# A minibinder against a Pseudonocardiaceae single-strand DNA-binding protein

Target sequence: MIGNLKIDQRATFAGLVFLSCEAKREMGSDRQATTKDGQLKWEVQVLGAVRNQFGQLSNEVIKVGIVARQNPAEGIAPFTPCELGDFEVGVMEKTKKNPDGTERIVGVTVWFRATEIVLAAGAAGKAA

Starting binder, 64 residues: QRLREEEFRDPPVIDAVVPRSEAERALREQLRRNPGDDILPFLEPVRADGDRPRYRLRIGLRRR

The two are predicted to dock like this:
């Protein structure tokens, strides 16, 4: 497992825009998932512009987990330019056991996390 | 170094720019696990303004 790695988001993305935020639900439940300390988990979607090695842009939807007592996207309209506080990525191996009891890697699980959604000063009030 | 994208079975699952300390941590965590494992961390130095070293980190399943 490769733990949470801090991303230089300005170097990674040409830009990010907010798309949506939803309560992260517990498996098989309508209840919002929480940390052990009782803070709520949110699932935020952002659109990230990524430039490839040939200078071409592609737009990707990125799901980002945020832990907060209140909805971190309160008052933010879809497609608002933003940044993410403490933007991180993690990787975990997905394994299966062989018949002889040894393990093999069969996949990779990726997760993104941040602490907040950050808007440029004055941009949210004048997005038109 | 540019040939390392051909070593991924699928497109890498992480393609992000990270500081040098995070790149070193990713390599250290991979080395702690068996180096013959199927996850391939690939690092490419990238130009950044000033003297802050940055690396494009790609992680994915190794082709083979």
């Amino acid at each position: 497992m490769i733990g949470n790695l801090k991303i230089d988001q300005r170097a990674t993305f040409a830009g990010l825009v907010f798309l949506s935020c939803e309560a992260k639900r517990e498996m098989g439940s309508d209840r919002q998932a929480t940390t052990k300390d009782g803070q709520l988990k949110w699932e935020v979607q952002v659109l990230g512009a990524v430039r490839n090695q040939f200078g071409q842009l592609s737009n990707e939807v990125i799901k980002v987990g945020i832990v907060a007592r209140q909805n971190p996207a309160e008052g933010i309209a879809p497609f608002t330019p933003c940044e993410l506080g403490d933007f991180e990525v993690g990787v975990m191996e997905k394994t299966k056991k062989n018949p002889d009891g040894t393990e093999r890697i069969v996949g990779v699980t990726v997760w993104f996390r941040a602490t907040e959604i950050v808007l440029a000063a004055g941009a949210a009030g004048k997005a038109a | 170094q540019r040939l390392r994208e051909e070593e991924f079975r699928d497109p890498p699952v992480i393609d992000a720019v990270v500081p040098r300390s995070e790149a070193e941590r990713a390599l250290r965590e991979q080395l702690r696990r068996n180096p013959g494992d199927d996850i391939l961390p690939f690092l490419e130095p990238v130009r950044a303004d000033g003297d802050r070293p940055r690396y494009r980190l790609r992680i994915g399943l190794r082709r083979r």

The site comprised the target's N-terminal loop (Met1 to Asp8), its helical Ala11 and Thr12, and a largely nonpolar strand surface including Val89, Val91, Glu93, Ile105, Val108 and Val110. All structures were predicted, and every effect on binding was judged from computed interface scores rather than measured. Each step made substitutions in the parent, the best binder up to that point.

## The binder's second helix and second strand

Step 1 combined E29N and I39E, and the variant was inferior by the score. No reliable pose emerged. Binder Glu29 had only grazed target Met1 and Ile2, whereas Ile39 had rested against target Glu93 and Val108. A carboxylate at 39 might have repelled that glutamate, although the two substitutions were not separated.

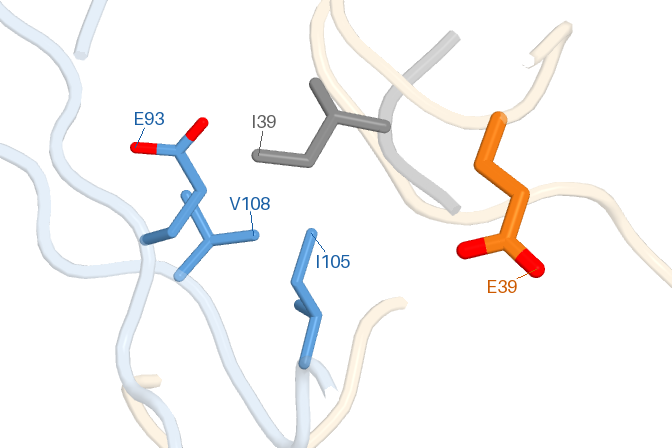
I39E laid onto the parent's pose near target Glu93, Ile105 and Val108, with the old side chain gray, the new one orange and target residues blue. Dashes in these pictures mark polar contacts in a single prediction; the text goes by what most predictions agree on, which may be fewer bonds.

In step 2, E22D and R25M left predicted binding about the same. Binder Asp22 kept the hydrogen bond to the backbone of target Lys6 and still touched Leu5. Met25 could not reproduce the arginine's bond to the target Asn4 backbone, which therefore seemed dispensable. The parent was retained.

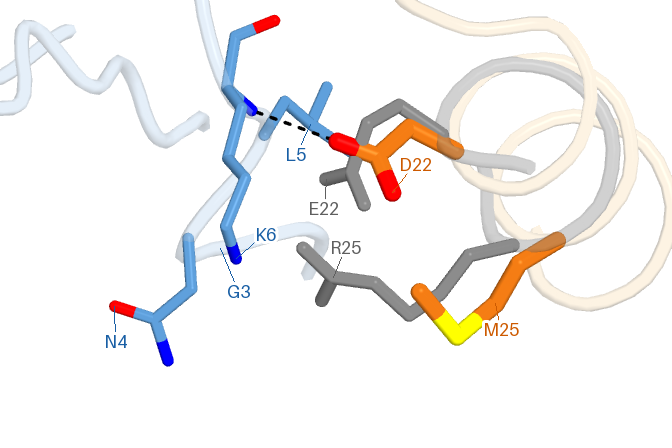
E22D and R25M beside target Gly3, Asn4, Leu5 and Lys6.

Step 3 paired I39P with R52L and scored level with the parent, which stayed. Proline gave up the contacts of binder Ile39, and position 52 had no lasting target contact in either form. The pose shifted, with binder Ile14 leaving target Val89 and meeting Val50 and Phe112. New packing may have offset the losses.

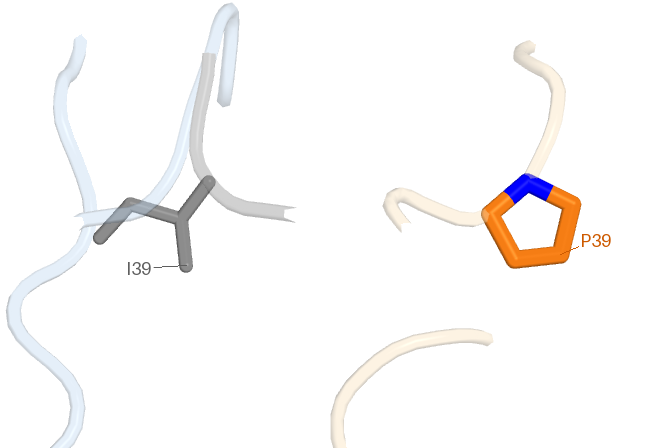
I39P, with the parent laid onto the new pose and no target residue near enough to draw.

## The first strand and its neighbours

With A16V and L43V, step 4 was predicted to bind far more tightly. Binder Ala16 had touched target Ile7, and valine reached Thr12 as well. Its branched side chain probably filled space that a methyl group left empty, and valine also suits a strand. Position 43 had no persistent target contact, though an effect through the binder's fold could not be excluded. This variant became the parent.

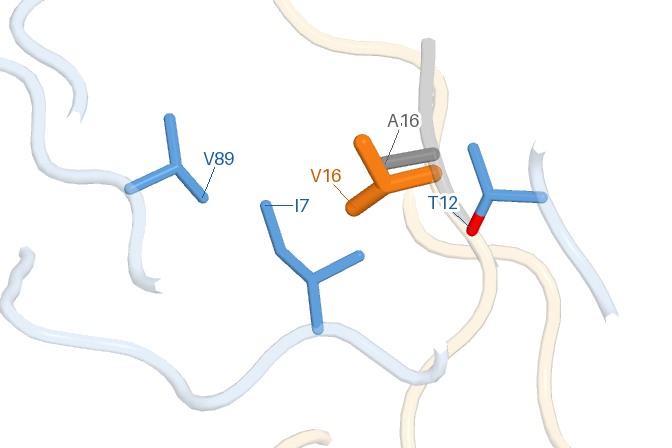
A16V with target Ile7, Thr12 and Val89.

Step 5 introduced R25Q, A26K, D37E and L61Y, and proved far inferior by the score. The model could not place the binder with confidence. In the parent, Arg25 had bonded to the backbone of target Gly3 and Asn4, Ala26 had brushed target Ile2 and Leu5, Asp37 had sat near target Glu93, and Leu61 had lain against target Gly107 and Val108. The larger lysine or tyrosine may have crowded these nonpolar spots.

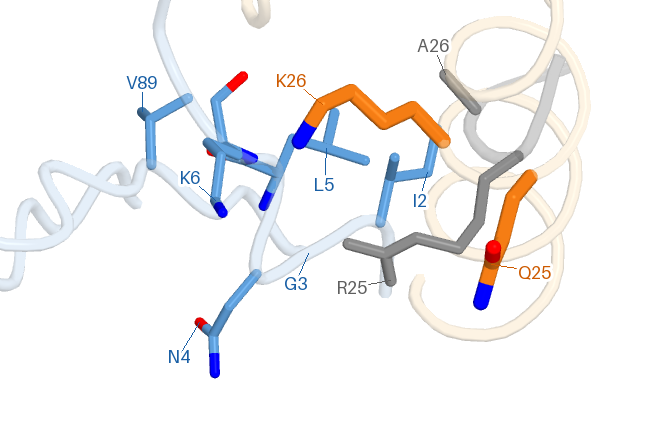
R25Q and A26K laid onto the parent's pose, along target Ile2 to Lys6 and Val89.

Much weaker binding was predicted for step 6, V17K with L61H. No dependable pose remained. Binder Val17 had packed against target Ala11 and Thr12 while its backbone hydrogen-bonded to Asp8 and Thr12. Both substitutions put polar groups where aliphatic side chains had met the target, and either could have been responsible.

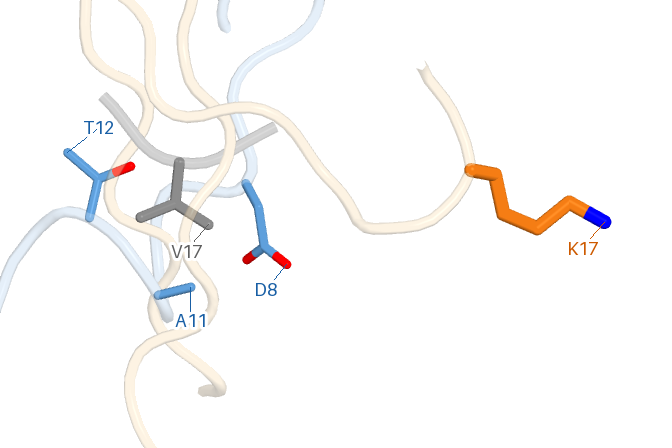
V17K laid onto the parent's pose beside target Asp8, Ala11 and Thr12.

Step 7, I14V and V18A, fell far below the parent by the score. Binder Ile14 had spanned target Val89, Val91 and Val110; in the shifted pose, valine missed Val91. Position 18 only skimmed the target's loop before and after. Shortening Ile14 was the likelier cause, although alanine could also have loosened the binder's strand.

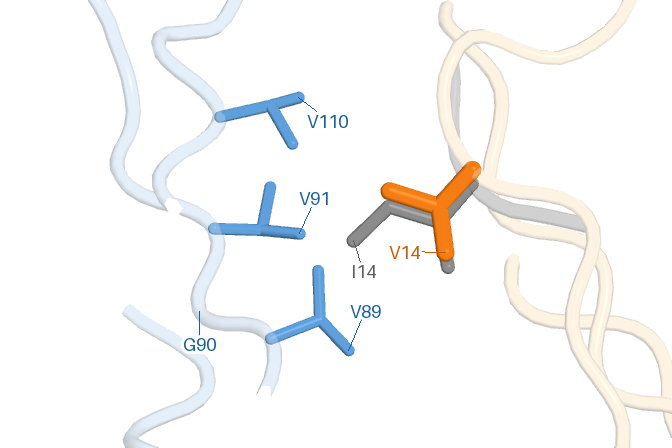
I14V against target Val89, Gly90, Val91 and Val110.

V13A and I39L, in step 8, gave a design predicted to bind more tightly. Binder Ala13 kept the contact with target Val108 but lost Val110. Leu39 traded target Val108 for Val91 while staying against Glu93, and binder Glu29 gained a hydrogen bond to the target Gly3 backbone. Leucine's different branching may have seated the binder better, but neither substitution was tested alone. Both were carried forward.

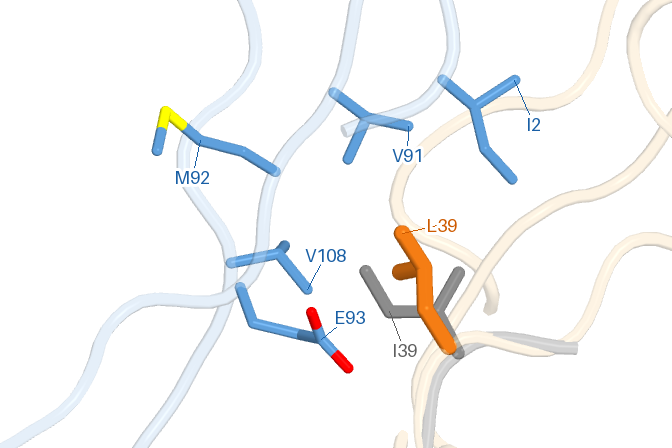
I39L among target Ile2, Val91, Met92, Glu93 and Val108.

## The loops and the third strand

Step 9 made D38S and A48S, and predicted binding became much weaker. Binder Asp38 had leaned on target Ile105 and Ala48 had lightly touched target Ala11; neither serine held a contact. The binder moved, carrying its Ile14 off target Val89, Val91 and Val110 and onto Val50, Ile62 and Phe112. The small local losses did not readily explain so large a change.

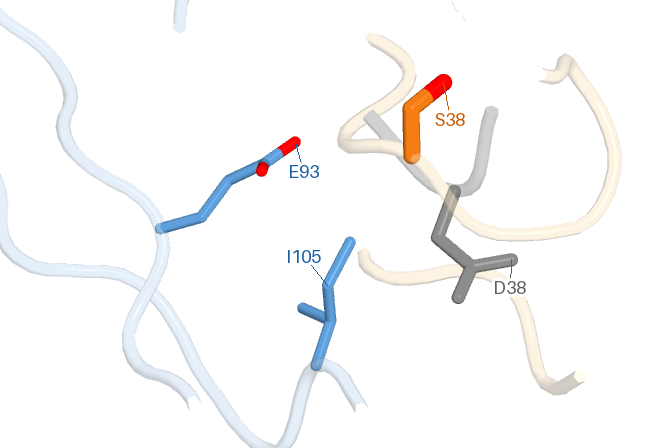
D38S with target Glu93 and Ile105.

In step 10, V18Y, E22N, R33Y and R54Y were far inferior by the score. The predicted pose became unreliable. Tyrosines removed the salt bridges from binder Arg33 to target Glu93 and from binder Arg54 to target Asp8. The other substitutions added bulk at the lightly engaged Val18 and altered Glu22, which had bonded to target Lys6. The cost could not be assigned to any one.

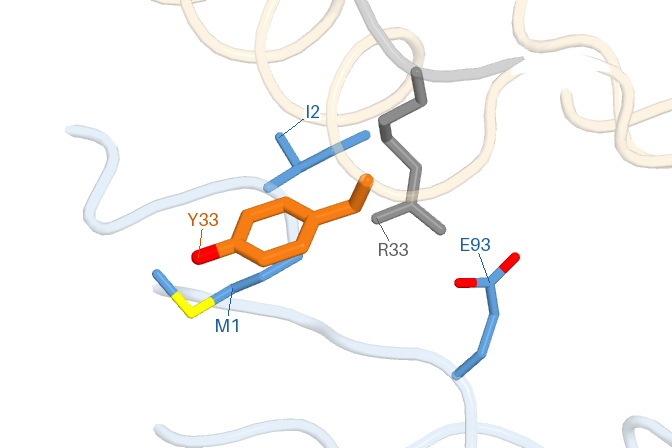
R33Y laid onto the parent's pose near target Met1, Ile2 and Glu93.

Step 11 brought V17N, R25Y, A26R and R33M, a set predicted to bind far more weakly. It yielded no trustworthy pose. Binder position 17 again turned polar beside target Ala11 and Thr12, and a long charged residue again replaced Ala26 beside target Leu5, plausible causes shared with earlier steps. The groups that had bonded to target Asn4 and Glu93 were also removed.

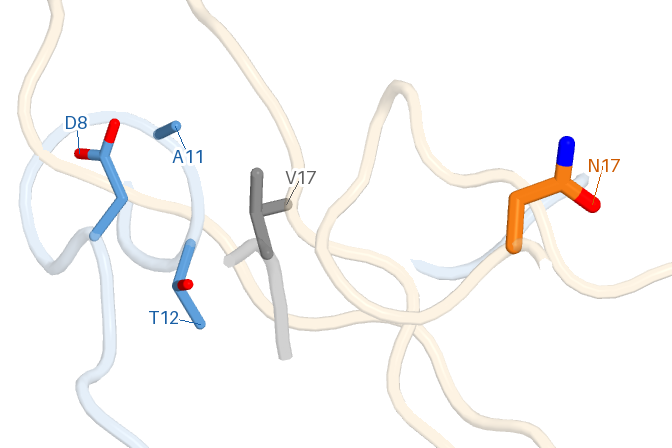
V17N laid onto the parent's pose next to target Asp8, Ala11 and Thr12.

The score placed step 12, with R25K, R54E, L57N and L61N, far behind the parent. The binder's placement was uncertain. Binder Glu54 offered a like charge to target Asp8, and Asn61 offered an amide to the nonpolar surface at target Gly107 and Val108. Lys25 altered the donor to target Asn4. Binder Leu57 had scarcely met target Leu5, but might have supported the fold.

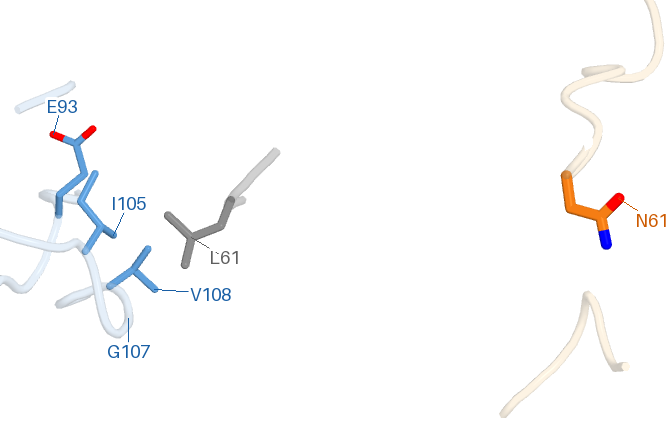
L61N laid onto the parent's pose by target Glu93, Ile105, Gly107 and Val108.

Step 13 combined R33Q, D37S, P41V and A48S, and was superior by the score. Binder Gln33 exchanged the salt bridge with target Glu93 for packing and a backbone hydrogen bond at target Met1. Ser37 hydrogen-bonded to Glu93, replacing a like charge with a donor. The backbone of binder Asp38 also bonded to Glu93, though its own charge now lay close by. These gains plausibly outweighed looser contact between binder Val41 and target Ile2, and Leu39's departure from target Val91.

All four substitutions entered the parent. Ser48, again without a stable contact, was tolerated here, which pointed to D38S as the likelier problem in step 9.

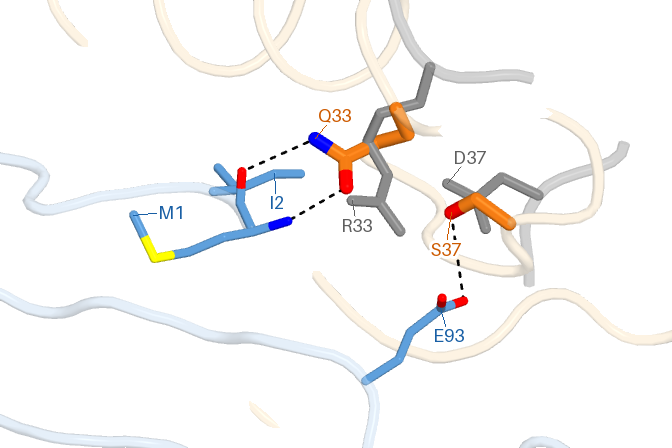
R33Q and D37S with target Met1, Ile2 and Glu93.

## Around target Asp8 and the valine patch

For D10G and R54L in step 14, the prediction was much weaker binding. No convincing pose was found. Binder Asp10 had made no regular target contact, whereas Arg54 had both packed against target Asp8 and paired with its charge. Leucine could not form that salt bridge, the most direct explanation, although glycine may also have loosened the binder's loop.

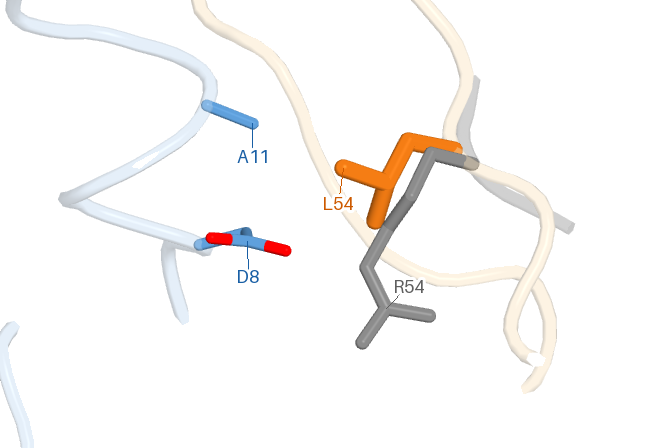
R54L laid onto the parent's pose near target Asp8 and Ala11.

Step 15 carried I14F, E29Y, S37H and R54K, and came out far inferior by the score. The pose shifted, and none of the new residues engaged the target consistently. Their predecessors had held the target's valine patch, Ile2 and Gly3, Glu93, and Asp8, respectively. Aromatic rings may have been too bulky for this fit, so lysine's ability to replace arginine remained unresolved.

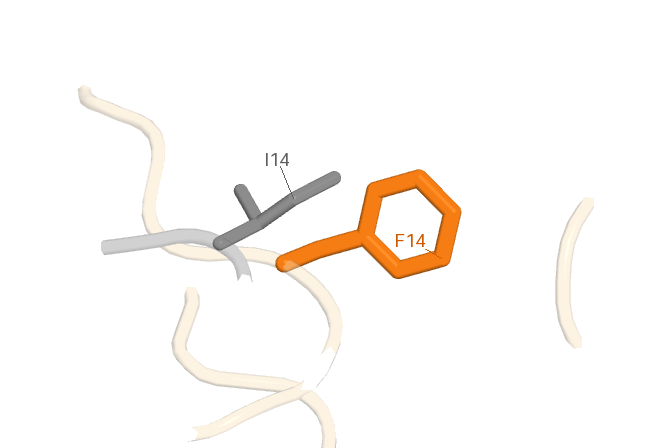
I14F, with the parent laid onto the new pose and no target residue within drawing distance.

D38I and R54A made step 16, predicted to bind far more weakly. Binder position 38 lost target Glu93 and Ile105, and position 54 lost target Asp8. As in step 9, binder Ile14 left the valine patch, this time for target Glu60 and Phe112. Both replacements of Asp38 thus accompanied a displaced binder, hinting that aspartate shaped its loop, though the missing arginine might have sufficed here.

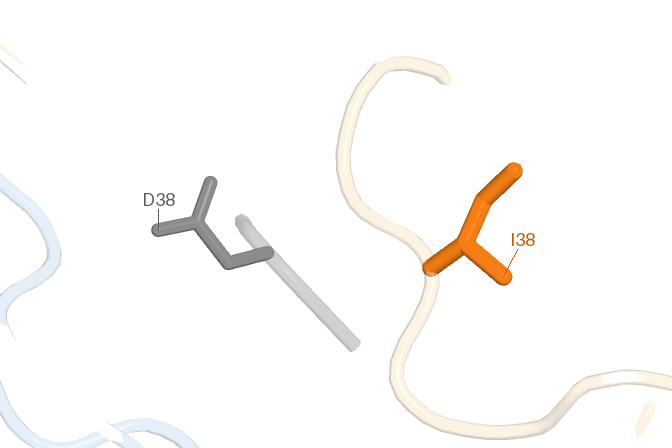
D38I, with the parent laid onto the new pose and no target residue close enough to show.

Step 17, V16L with E22A, left the score essentially unchanged. Binder Leu16 kept target Ile7 and Thr12 and added Val89. Ala22 lost the hydrogen bond to target Lys6 but packed against it and Leu5. Either the effects cancelled or both positions tolerated the change, and the parent was kept.

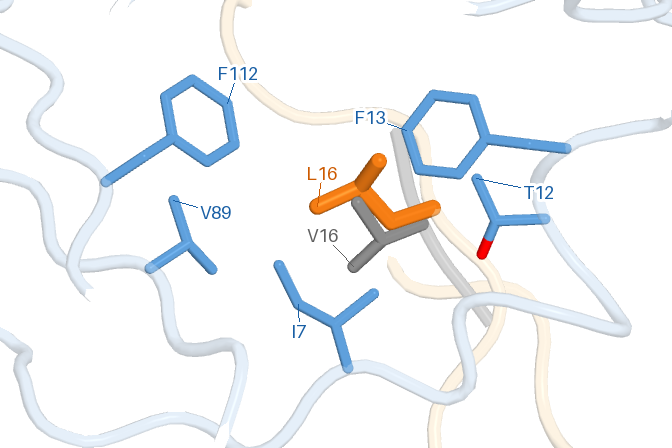
V16L among target Ile7, Thr12, Phe13, Val89 and Phe112.

## The whole interface

The best design came from step 13 and carried V13A, A16V, R33Q, D37S, I39L, P41V, L43V and A48S. It was predicted to bind far more tightly than the starting binder, with a confidently modelled interface.

Its sequence: QRLREEEFRDPPAIDVVVPRSEAERALREQLRQNPGSDLLVFVEPVRSDGDRPRYRLRIGLRRR

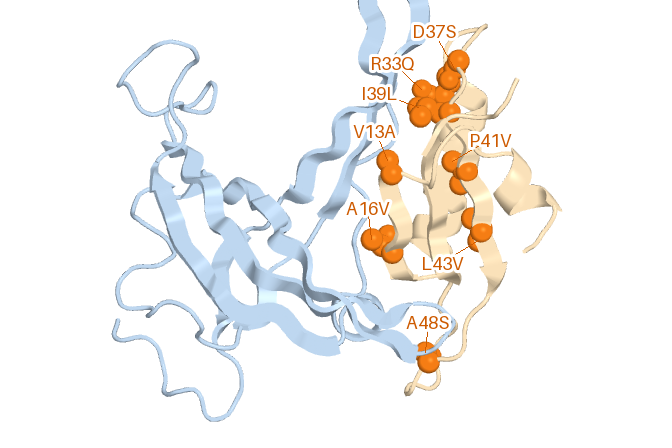
The whole complex, with the target pale blue, the binder pale orange and side chains that differ from the start as orange spheres.

Because substitutions always came in groups, the preferences at single positions are inferences. The predictions favored aliphatic packing: binder Ile14 on target Val89, Val91 and Val110, valine or leucine at 16 on target Ile7 and Thr12, Val17 on target Ala11 and Thr12, and Leu61 on target Gly107 and Val108. Leucine at 39 and a small residue at 26 also suited the modelled site.

Among polar contacts, they favored binder Arg54 opposite target Asp8, Gln33 at target Met1, and Ser37 with Asp38 around target Glu93. Binder positions 22 and 25 appeared more forgiving. The predictions argued against polar residues at 17 or 61, long charged residues at 26, resizing Ile14, and replacing Asp38 or Arg54.